Designing an antibody Fv against acyl carrier protein

This site on acyl carrier protein from Mycobacteriales poses a problem of mixed chemistry: a binder must fit a largely helical surface where acidic side chains lie alongside an arginine, neutral polar groups and small hydrophobic patches. All structures and binding effects here are predicted by computation, not measured.

Target sequence: MSDHISDALNSILEEDLDLSLADVTRSSLLIEDLGVDSVAFAIGVVAIEERLGVKLTEREMSQAASVGDLEDLIRSKVGS

Starting Fv: VH: QITLKESGPTLVKPTQTLTLTCTVSGFSLATAHVHWIRQPPGKALEWLGVIALGGSTKYNAAFMSRLTITKDNSKNQVVLTMNNMDPVDTATYYCARLSDDEVPKMYWGQGTLVTVSS VL: DIQMTQSPSSLSASVGDRVTITCKASQDVVNLLAWYQQKPGKAPKLLIYDASNRFTGVPDRFSGSGYGTDFTFTISSLQPEDIATYFCQQDFTASLTFGQGTKLEIK

The predicted pose of the binder on its target:
């Protein structure tokens, strides 16, 4: 079941970072598969805080590795 | 506080499989990545791989055919498995965690020297 | 993967000398680069993080600078206890990579 966090993250990736989500799965790598760079990570950090209320460092986001890992990181911060 | 400790065999014969366990305390494996890093005697550190908080893994391309990293969050354990060991794999093996706060301090285990010889 | 190329590989200097070590990343790592000191038989010790920030308790003679791909580490006045291997590490990606190290000796 898709939920608020998954939907918001997909919106951030597609709308704020200008990424194509066709064929994207939880295992898709942010840098290697989706081409996220340092500018996009900085934008993503801001968008995640604004839309989901979760404060990430640029390092935390760039080190998440996959889309699924980033989602899990966000959930861990919401639940804490 | 945050600690990591490697355990496992210190002597392995060529072609055998190495299994090392990293036991952590002071944090949850569900909230942090854990890395495996090795250092051959007198040589540079080599990053082997990482297991992410959600359980996904990424490996150094030079080693990926021989490496598996797994974890059990309930046991606070991260396990490195490295197949087909060779004398060139003799090294001190570390598990490590990078802090996710403003200061990105690397928390290193004590390291365990693994010797690969007949 | 991001390669870290460190120079020089070894260095011999006198007490009181200024020592400079460089590190070059194969890709932009912004300022997410750390410098470590490692003495034989011990785990590495953090000196500098985010290219230029001194870690707590690290003496003022240690400093770092740089952004993007080119980074510099300096010991302003070498002390006898500074004999060690020094290396850089990028932490921009989860695939952490290290410079090959600089062995520092006192003449």

Numbering is sequential along each chain. Binder residues are marked VH or VL, and unmarked residues are the target's. Each mutant is compared with the parent sequence, the best design so far.

1. Q: Does the mutant with VH Lys58→Arg, VL Asp28→Gly and VL Leu32→Phe lose affinity? A: No, it gains predicted affinity and becomes the parent sequence. VH Arg58 keeps the salt bridge to Glu32, VL Gly28 gives up a faint contact with Ser38, and VL Phe32 lies against Arg59 as the leucine does. An aromatic ring may suit arginine's flat, charged group better, but no mutation is tested alone.

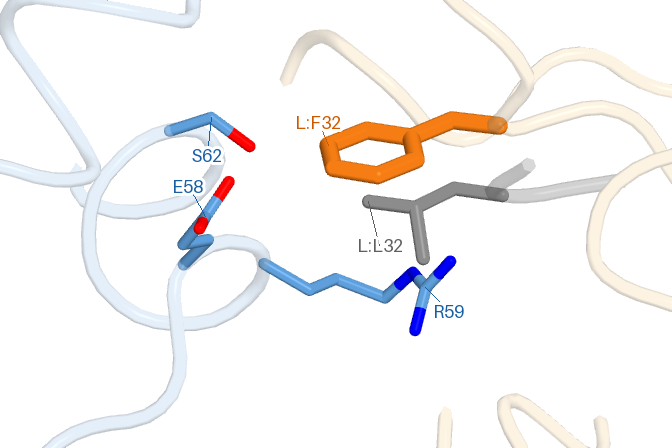
VL Leu32→Phe near Glu58, Arg59 and Ser62, with the old side chain gray, the new one orange and target residues blue. Throughout, dashed lines are the polar contacts of just the one model drawn; a bond that most other predictions lack is treated as absent in the text.

2. Q: Do VH Gly54→Ser, VH Ser99→Asp and VL Ala94→Pro improve binding? A: No, a regression is predicted. VH Ser54 gains hydrogen bonds to Asp69, VL Pro94 sits more snugly against Gln63 and Ala65, and VH position 99 still makes no lasting contact. VH Leu53, however, loses Leu73, a hydrophobic contact that may outweigh the gains.

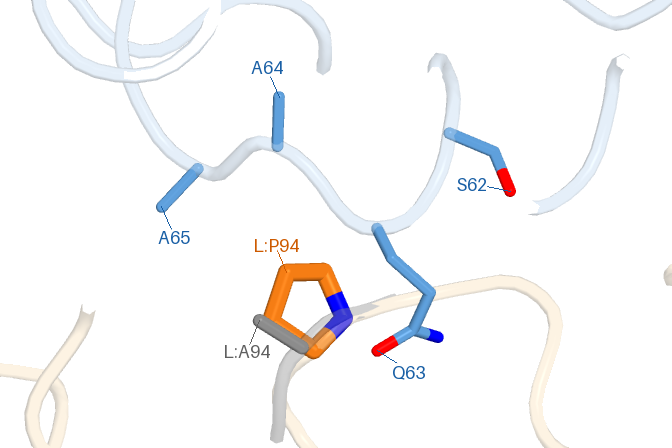
VL Ala94→Pro beside Ser62, Gln63, Ala64 and Ala65.

3. Q: If we introduce VH Arg58→Ala, VH Asp101→Glu and VL Asp91→Ser, should the binder improve? A: No, expect a steep decline. In the parent sequence, VH Arg58 pairs with Glu32 and VL Asp91 with Arg59, while VH Asp101 has no regular partner. The mutant cannot be placed reliably on the target, so it is only an inference that alanine and serine are too short to replace those contacts.

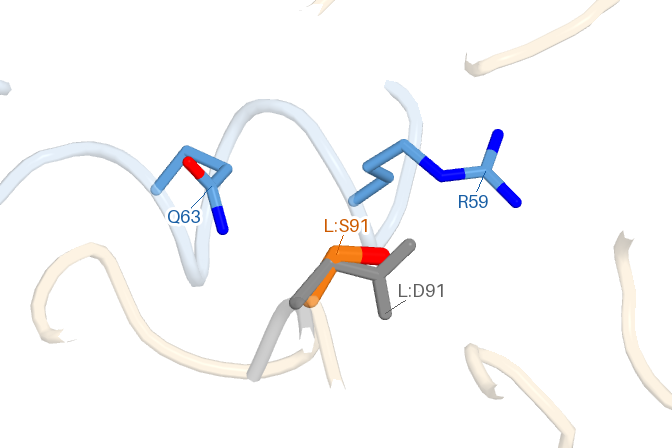
VL Asp91→Ser beside Arg59 and Gln63.

4. Q: How does the mutant with VH Leu53→Ile, VH Gly54→Tyr and VH Pro104→Asn compare with the parent sequence? A: Its predicted affinity falls far short. VH Ile53 loses the leucine's contacts with Asp72 and Leu73, which pass to VH Tyr54. VH Asn104 adds a hydrogen bond to Arg59, but VL Asp91 stops packing there. The new contacts may be poor substitutes for the old.

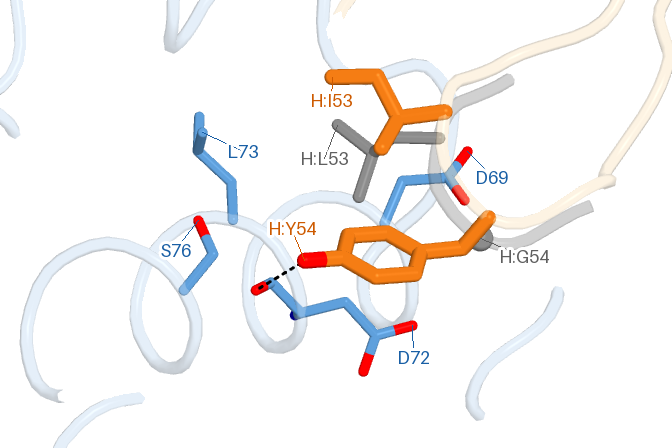
VH Gly54→Tyr and VH Leu53→Ile beside Asp69, Asp72, Leu73 and Ser76.

5. Q: Does VH His33→Asp cost affinity? A: No, computed affinity rises, and the mutation is carried forward. The histidine hydrogen-bonds to the Gln63 backbone and rests against Gln63 and Ala64, whereas the aspartate makes no persistent contact. The gain belongs to this one mutation, but the contacts do not explain it.

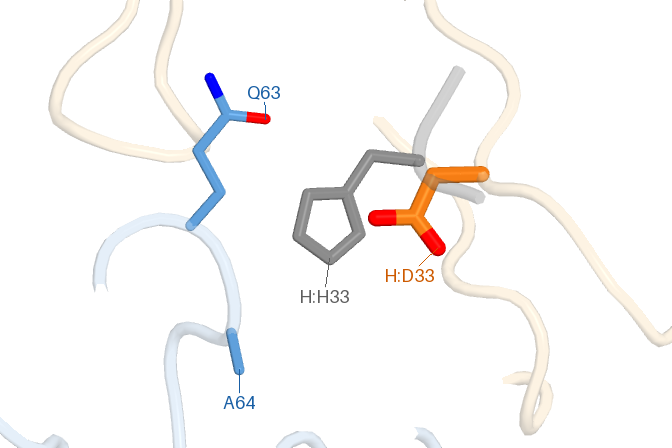
VH His33→Asp beside Gln63 and Ala64.

6. Q: Is the mutant with VH Ser56→Arg, VH Arg58→Lys and VL Leu96→Tyr an improvement? A: No, it is a large predicted regression. In the parent sequence, VH Ser56 hydrogen-bonds to Asp69, VH Arg58 meets Glu32 and Ala65, and VL Leu96 grazes Gln63. The two enlarged side chains may crowd the interface, though no dependable bound structure emerges to show this.

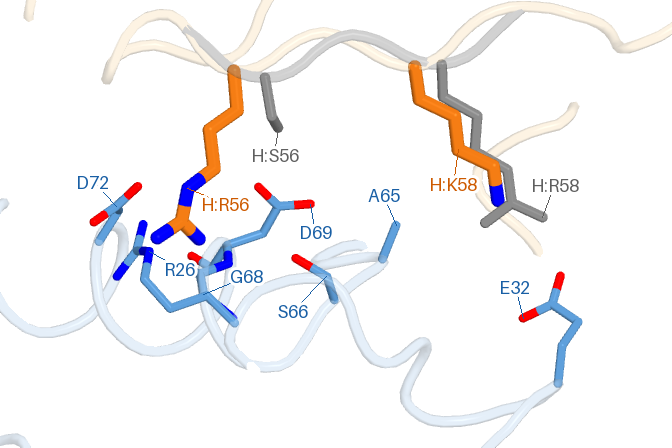
VH Ser56→Arg and VH Arg58→Lys, overlaid on the parent sequence's pose, near Glu32, Ala65 and Asp69.

7. Q: Should we expect VH Ala52→Phe and VL Gly28→Asp to help? A: Yes, improvement is expected, and both enter the parent sequence. Where the alanine only brushes Asp69, VH Phe52 covers Ala65 and Asp69, and VH Leu53 now also reaches Ser76. The restored VL Asp28 has no stable contact, so the ring's added packing is the likelier cause, though it is not isolated.

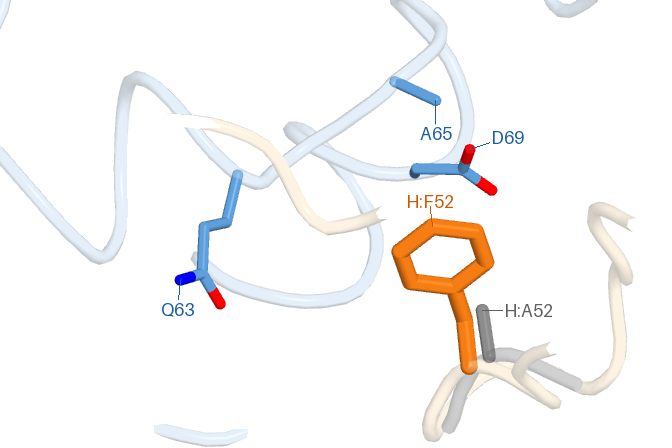
VH Ala52→Phe beside Gln63, Ala65 and Asp69.

8. Q: Where do VH Leu53→Gln and VH Arg58→Asp leave affinity? A: It is predicted to fall well below that of the parent sequence. VH Gln53 trades packing against Asp72, Leu73 and Ser76 for a hydrogen bond to Ser76. VH Asp58 loses the salt bridge to Glu32, and its negative charge is probably unwelcome near that acid.

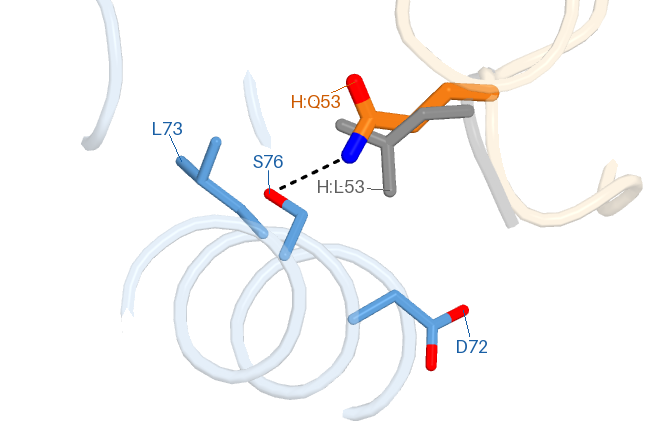
VH Leu53→Gln beside Asp72, Leu73 and Ser76.

9. Q: Does the VH Arg58→Gln mutant lose affinity? A: No, predicted affinity is preserved, and the parent sequence stands. Glutamine gives up the Glu32 salt bridge and leans on Ala65 instead. The charge pair thus appears dispensable when a fairly long neutral side chain supplies packing.

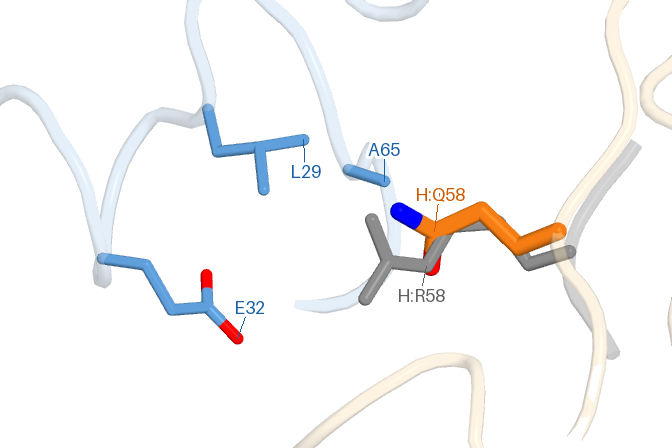
VH Arg58→Gln beside Leu29, Glu32 and Ala65.

10. Q: Do VH Ser56→Asp, VH Arg58→Ala and VL Phe32→Ile make a better binder? A: No, modelled binding regresses sharply. VH Asp56 replaces a hydrogen bond to Asp69 with a close, probably repulsive, meeting of negative charges. VH Ala58 loses Glu32, VL Ile32 keeps Arg59 but loses Glu58, and VL Asp91 no longer packs against Arg59. Any of these may contribute.

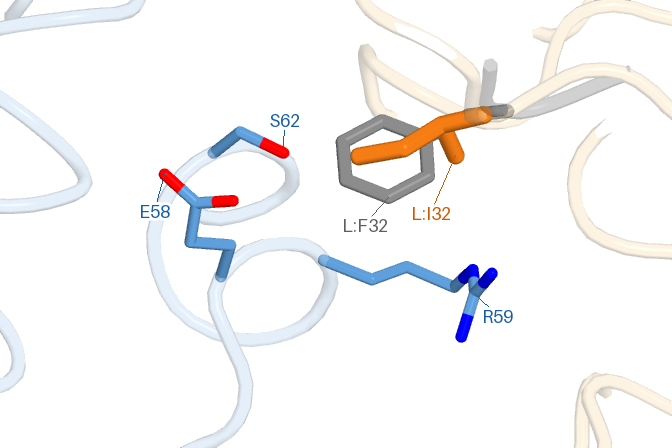
VL Phe32→Ile beside Glu58, Arg59 and Ser62.

11. Q: If we make VH Phe52→Tyr and VH Leu53→Ile, should binding strengthen? A: No, expect a decline. VH Tyr52 retains the ring's contacts and adds a hydrogen bond to the Gln63 backbone, while VH Ile53 holds Asp72 and Leu73 but loses Ser76. Isoleucine, branched nearer the backbone, may fit this helix less well than leucine.

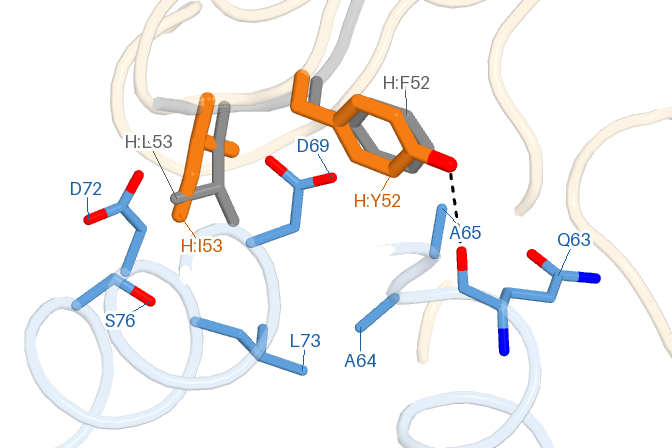
VH Phe52→Tyr and VH Leu53→Ile beside Gln63, Ala65, Asp69, Asp72, Leu73 and Ser76.

12. Q: How does the mutant with VH Leu53→Phe, VH Asp100→Arg and VL Ala94→Tyr measure up? A: It falls short of the parent sequence in computed affinity. VH Phe53 keeps the leucine's partners, and VH Arg100 removes a like charge near Glu60 while only skimming the target. VL Tyr94 exchanges Gln63 for Ala65 and a hydrogen bond to Glu32. These contacts offer no clear reason for the decline.

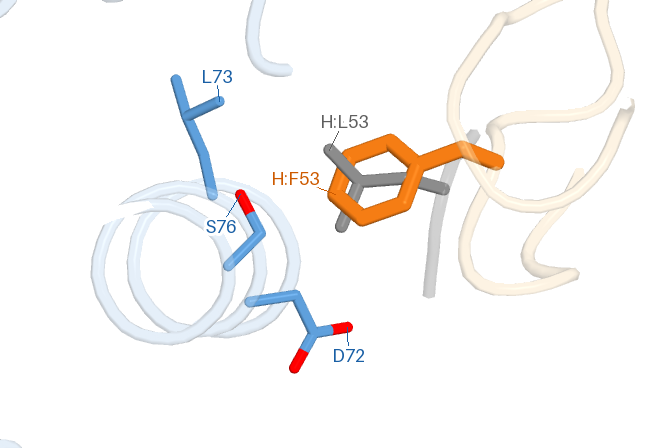
VH Leu53→Phe beside Asp72, Leu73 and Ser76.

13. Q: Is affinity lost with VH Phe52→Gly, VH Ser99→Asp and VL Val30→Thr? A: Yes, the predicted loss is large. VH Gly52 gives up Ala65 and Asp69, and VH Leu53 slips off Ser76. VH position 99 stays disengaged and VL position 30 still grazes Ser38, which leaves the missing ring as the most plausible cause.

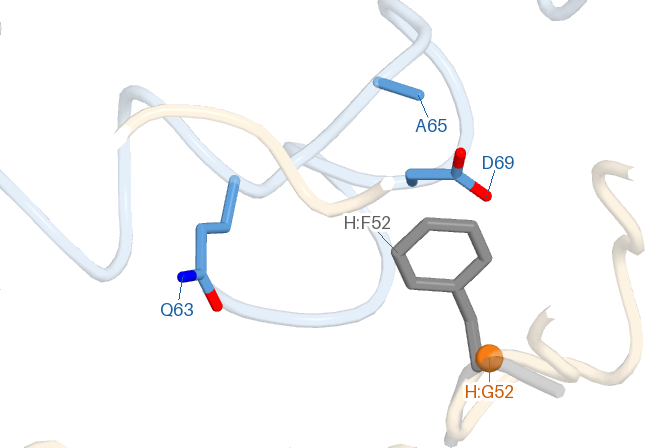
VH Phe52→Gly beside Gln63, Ala65 and Asp69.

14. Q: Are VH Ser99→Asp and VL Phe32→His an improvement? A: No, predicted binding is neither better nor worse, and neither is kept. VL His32 loses Glu58 but stays against Arg59 and hydrogen-bonds to it. VH Asp99 finds no partner, while VH Asp100 leaves Glu60 for Thr57 and Arg59. The polar gains may offset the lost packing.

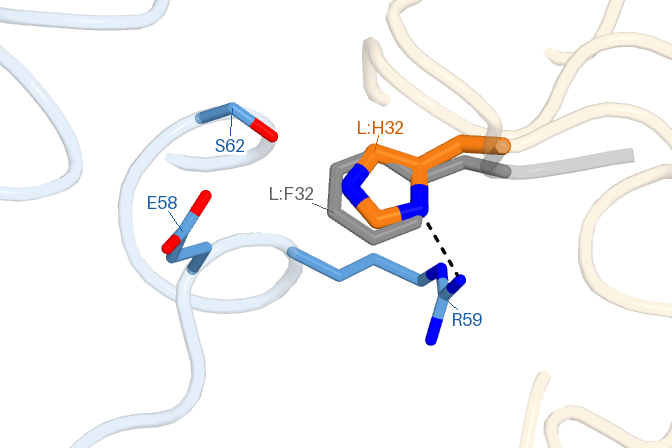
VL Phe32→His beside Glu58, Arg59 and Ser62.

15. Q: Should the binder improve with VH Asp33→Tyr, VH Phe52→Met and VH Val103→Gly? A: No, expect no meaningful change, so the parent sequence stays. VH Tyr33 gains contact with Gln63, and VH Met52 covers Ala64 as well as the ring's partners, Ala65 and Asp69. VH Leu53 loses Ser76, and VH position 103 remains uninvolved. A flexible hydrophobic chain seems able to stand in for the ring, at least in this combination.

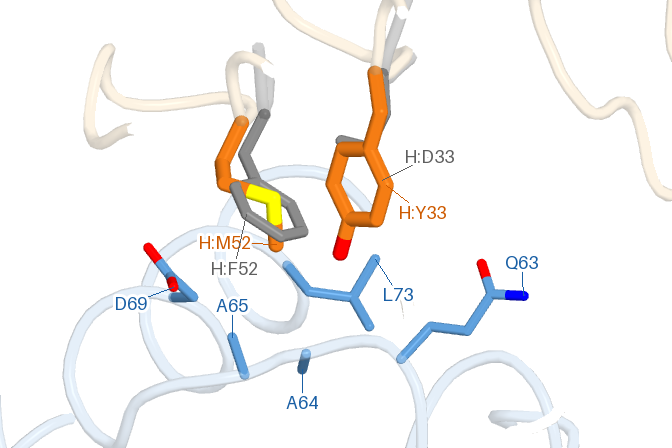
VH Phe52→Met and VH Asp33→Tyr beside Gln63, Ala64, Ala65 and Asp69.

16. Q: How does the mutant with VH Asp100→Leu, VH Pro104→Glu and VL Leu96→Tyr compare? A: Its modelled affinity trails the parent sequence by a wide margin. VH Leu100 removes the charge beside Glu60 and meets Arg59, but VH Glu104 loses the proline's contact with that arginine. VL Tyr96, like the leucine, hardly reaches Gln63. Losing proline may reshape the loop, as new contacts from VH Asp101 to Thr57 and Arg59 suggest.

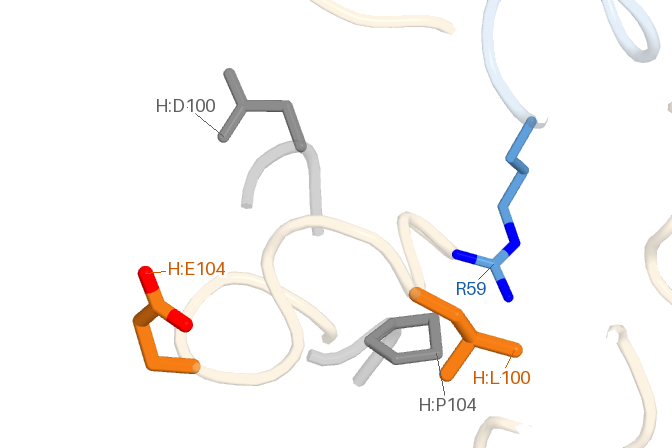
VH Asp100→Leu and VH Pro104→Glu beside Arg59, with the old binder overlaid on the new pose.

17. Q: Do VH Asp100→Glu, VL Asp91→Asn and VL Thr93→His weaken binding? A: No, predicted affinity rises, and all three are kept. Where the aspartate sits near the like charge of Glu60, the longer VH Glu100 forms a salt bridge to Arg59 and a hydrogen bond to Thr57. VL Asn91 swaps its Arg59 salt bridge for a hydrogen bond, and VL His93 replaces glancing contacts with a hydrogen bond to Glu32. Together these apparently outweigh VH Leu53 losing Ser76.

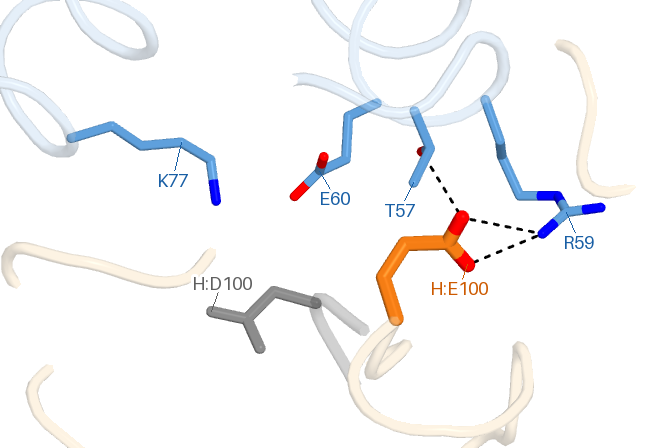
VH Asp100→Glu beside Thr57, Arg59, Glu60 and Lys77.

Mutant 17 is the best design overall, with a confidently modelled interface and far better predicted binding than the start. It differs by VH Asp33, VH Phe52, VH Arg58, VH Glu100, VL Phe32, VL Asn91 and VL His93.

Final Fv: VH: QITLKESGPTLVKPTQTLTLTCTVSGFSLATADVHWIRQPPGKALEWLGVIFLGGSTRYNAAFMSRLTITKDNSKNQVVLTMNNMDPVDTATYYCARLSEDEVPKMYWGQGTLVTVSS VL: DIQMTQSPSSLSASVGDRVTITCKASQDVVNFLAWYQQKPGKAPKLLIYDASNRFTGVPDRFSGSGYGTDFTFTISSLQPEDIATYFCQQNFHASLTFGQGTKLEIK

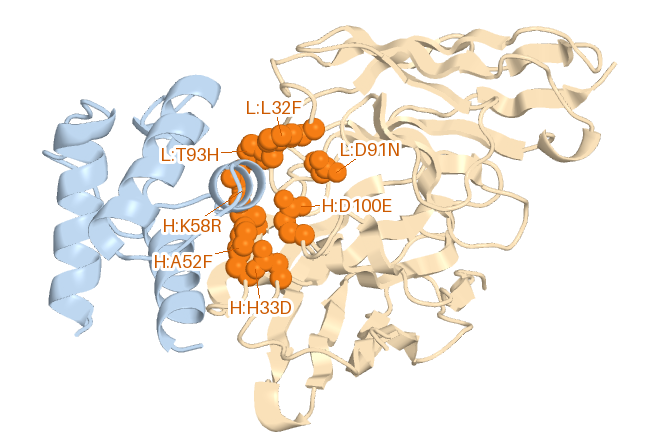
The final complex, with the target pale blue, the binder pale orange and side chains that differ from the start as orange spheres.

The predictions favor surrounding Arg59 with acids at VH Glu100 and VL Asp50, a hydrogen-bonding partner at VL Asn91, and rings at VL Phe32 and VH Pro104. Elsewhere they favor a large hydrophobic side chain at VH position 52 over Ala65 and Asp69, VH Leu53 against Asp72 and Leu73, and the small hydroxyl of VH Ser56 beside Asp69. Near Glu32, VH position 58 accepts arginine or glutamine, and VL His93 offers a hydrogen bond. VH position 33 prefers aspartate to histidine for unclear reasons, and VL Phe92, never varied, covers Phe41 and Ser62.

The predictions disfavor acids at VH positions 56 and 58, glycine at VH position 52, tyrosine at VL position 96, and replacing VH Leu53 or VH Pro104, although each of these warnings comes from mutants carrying several mutations.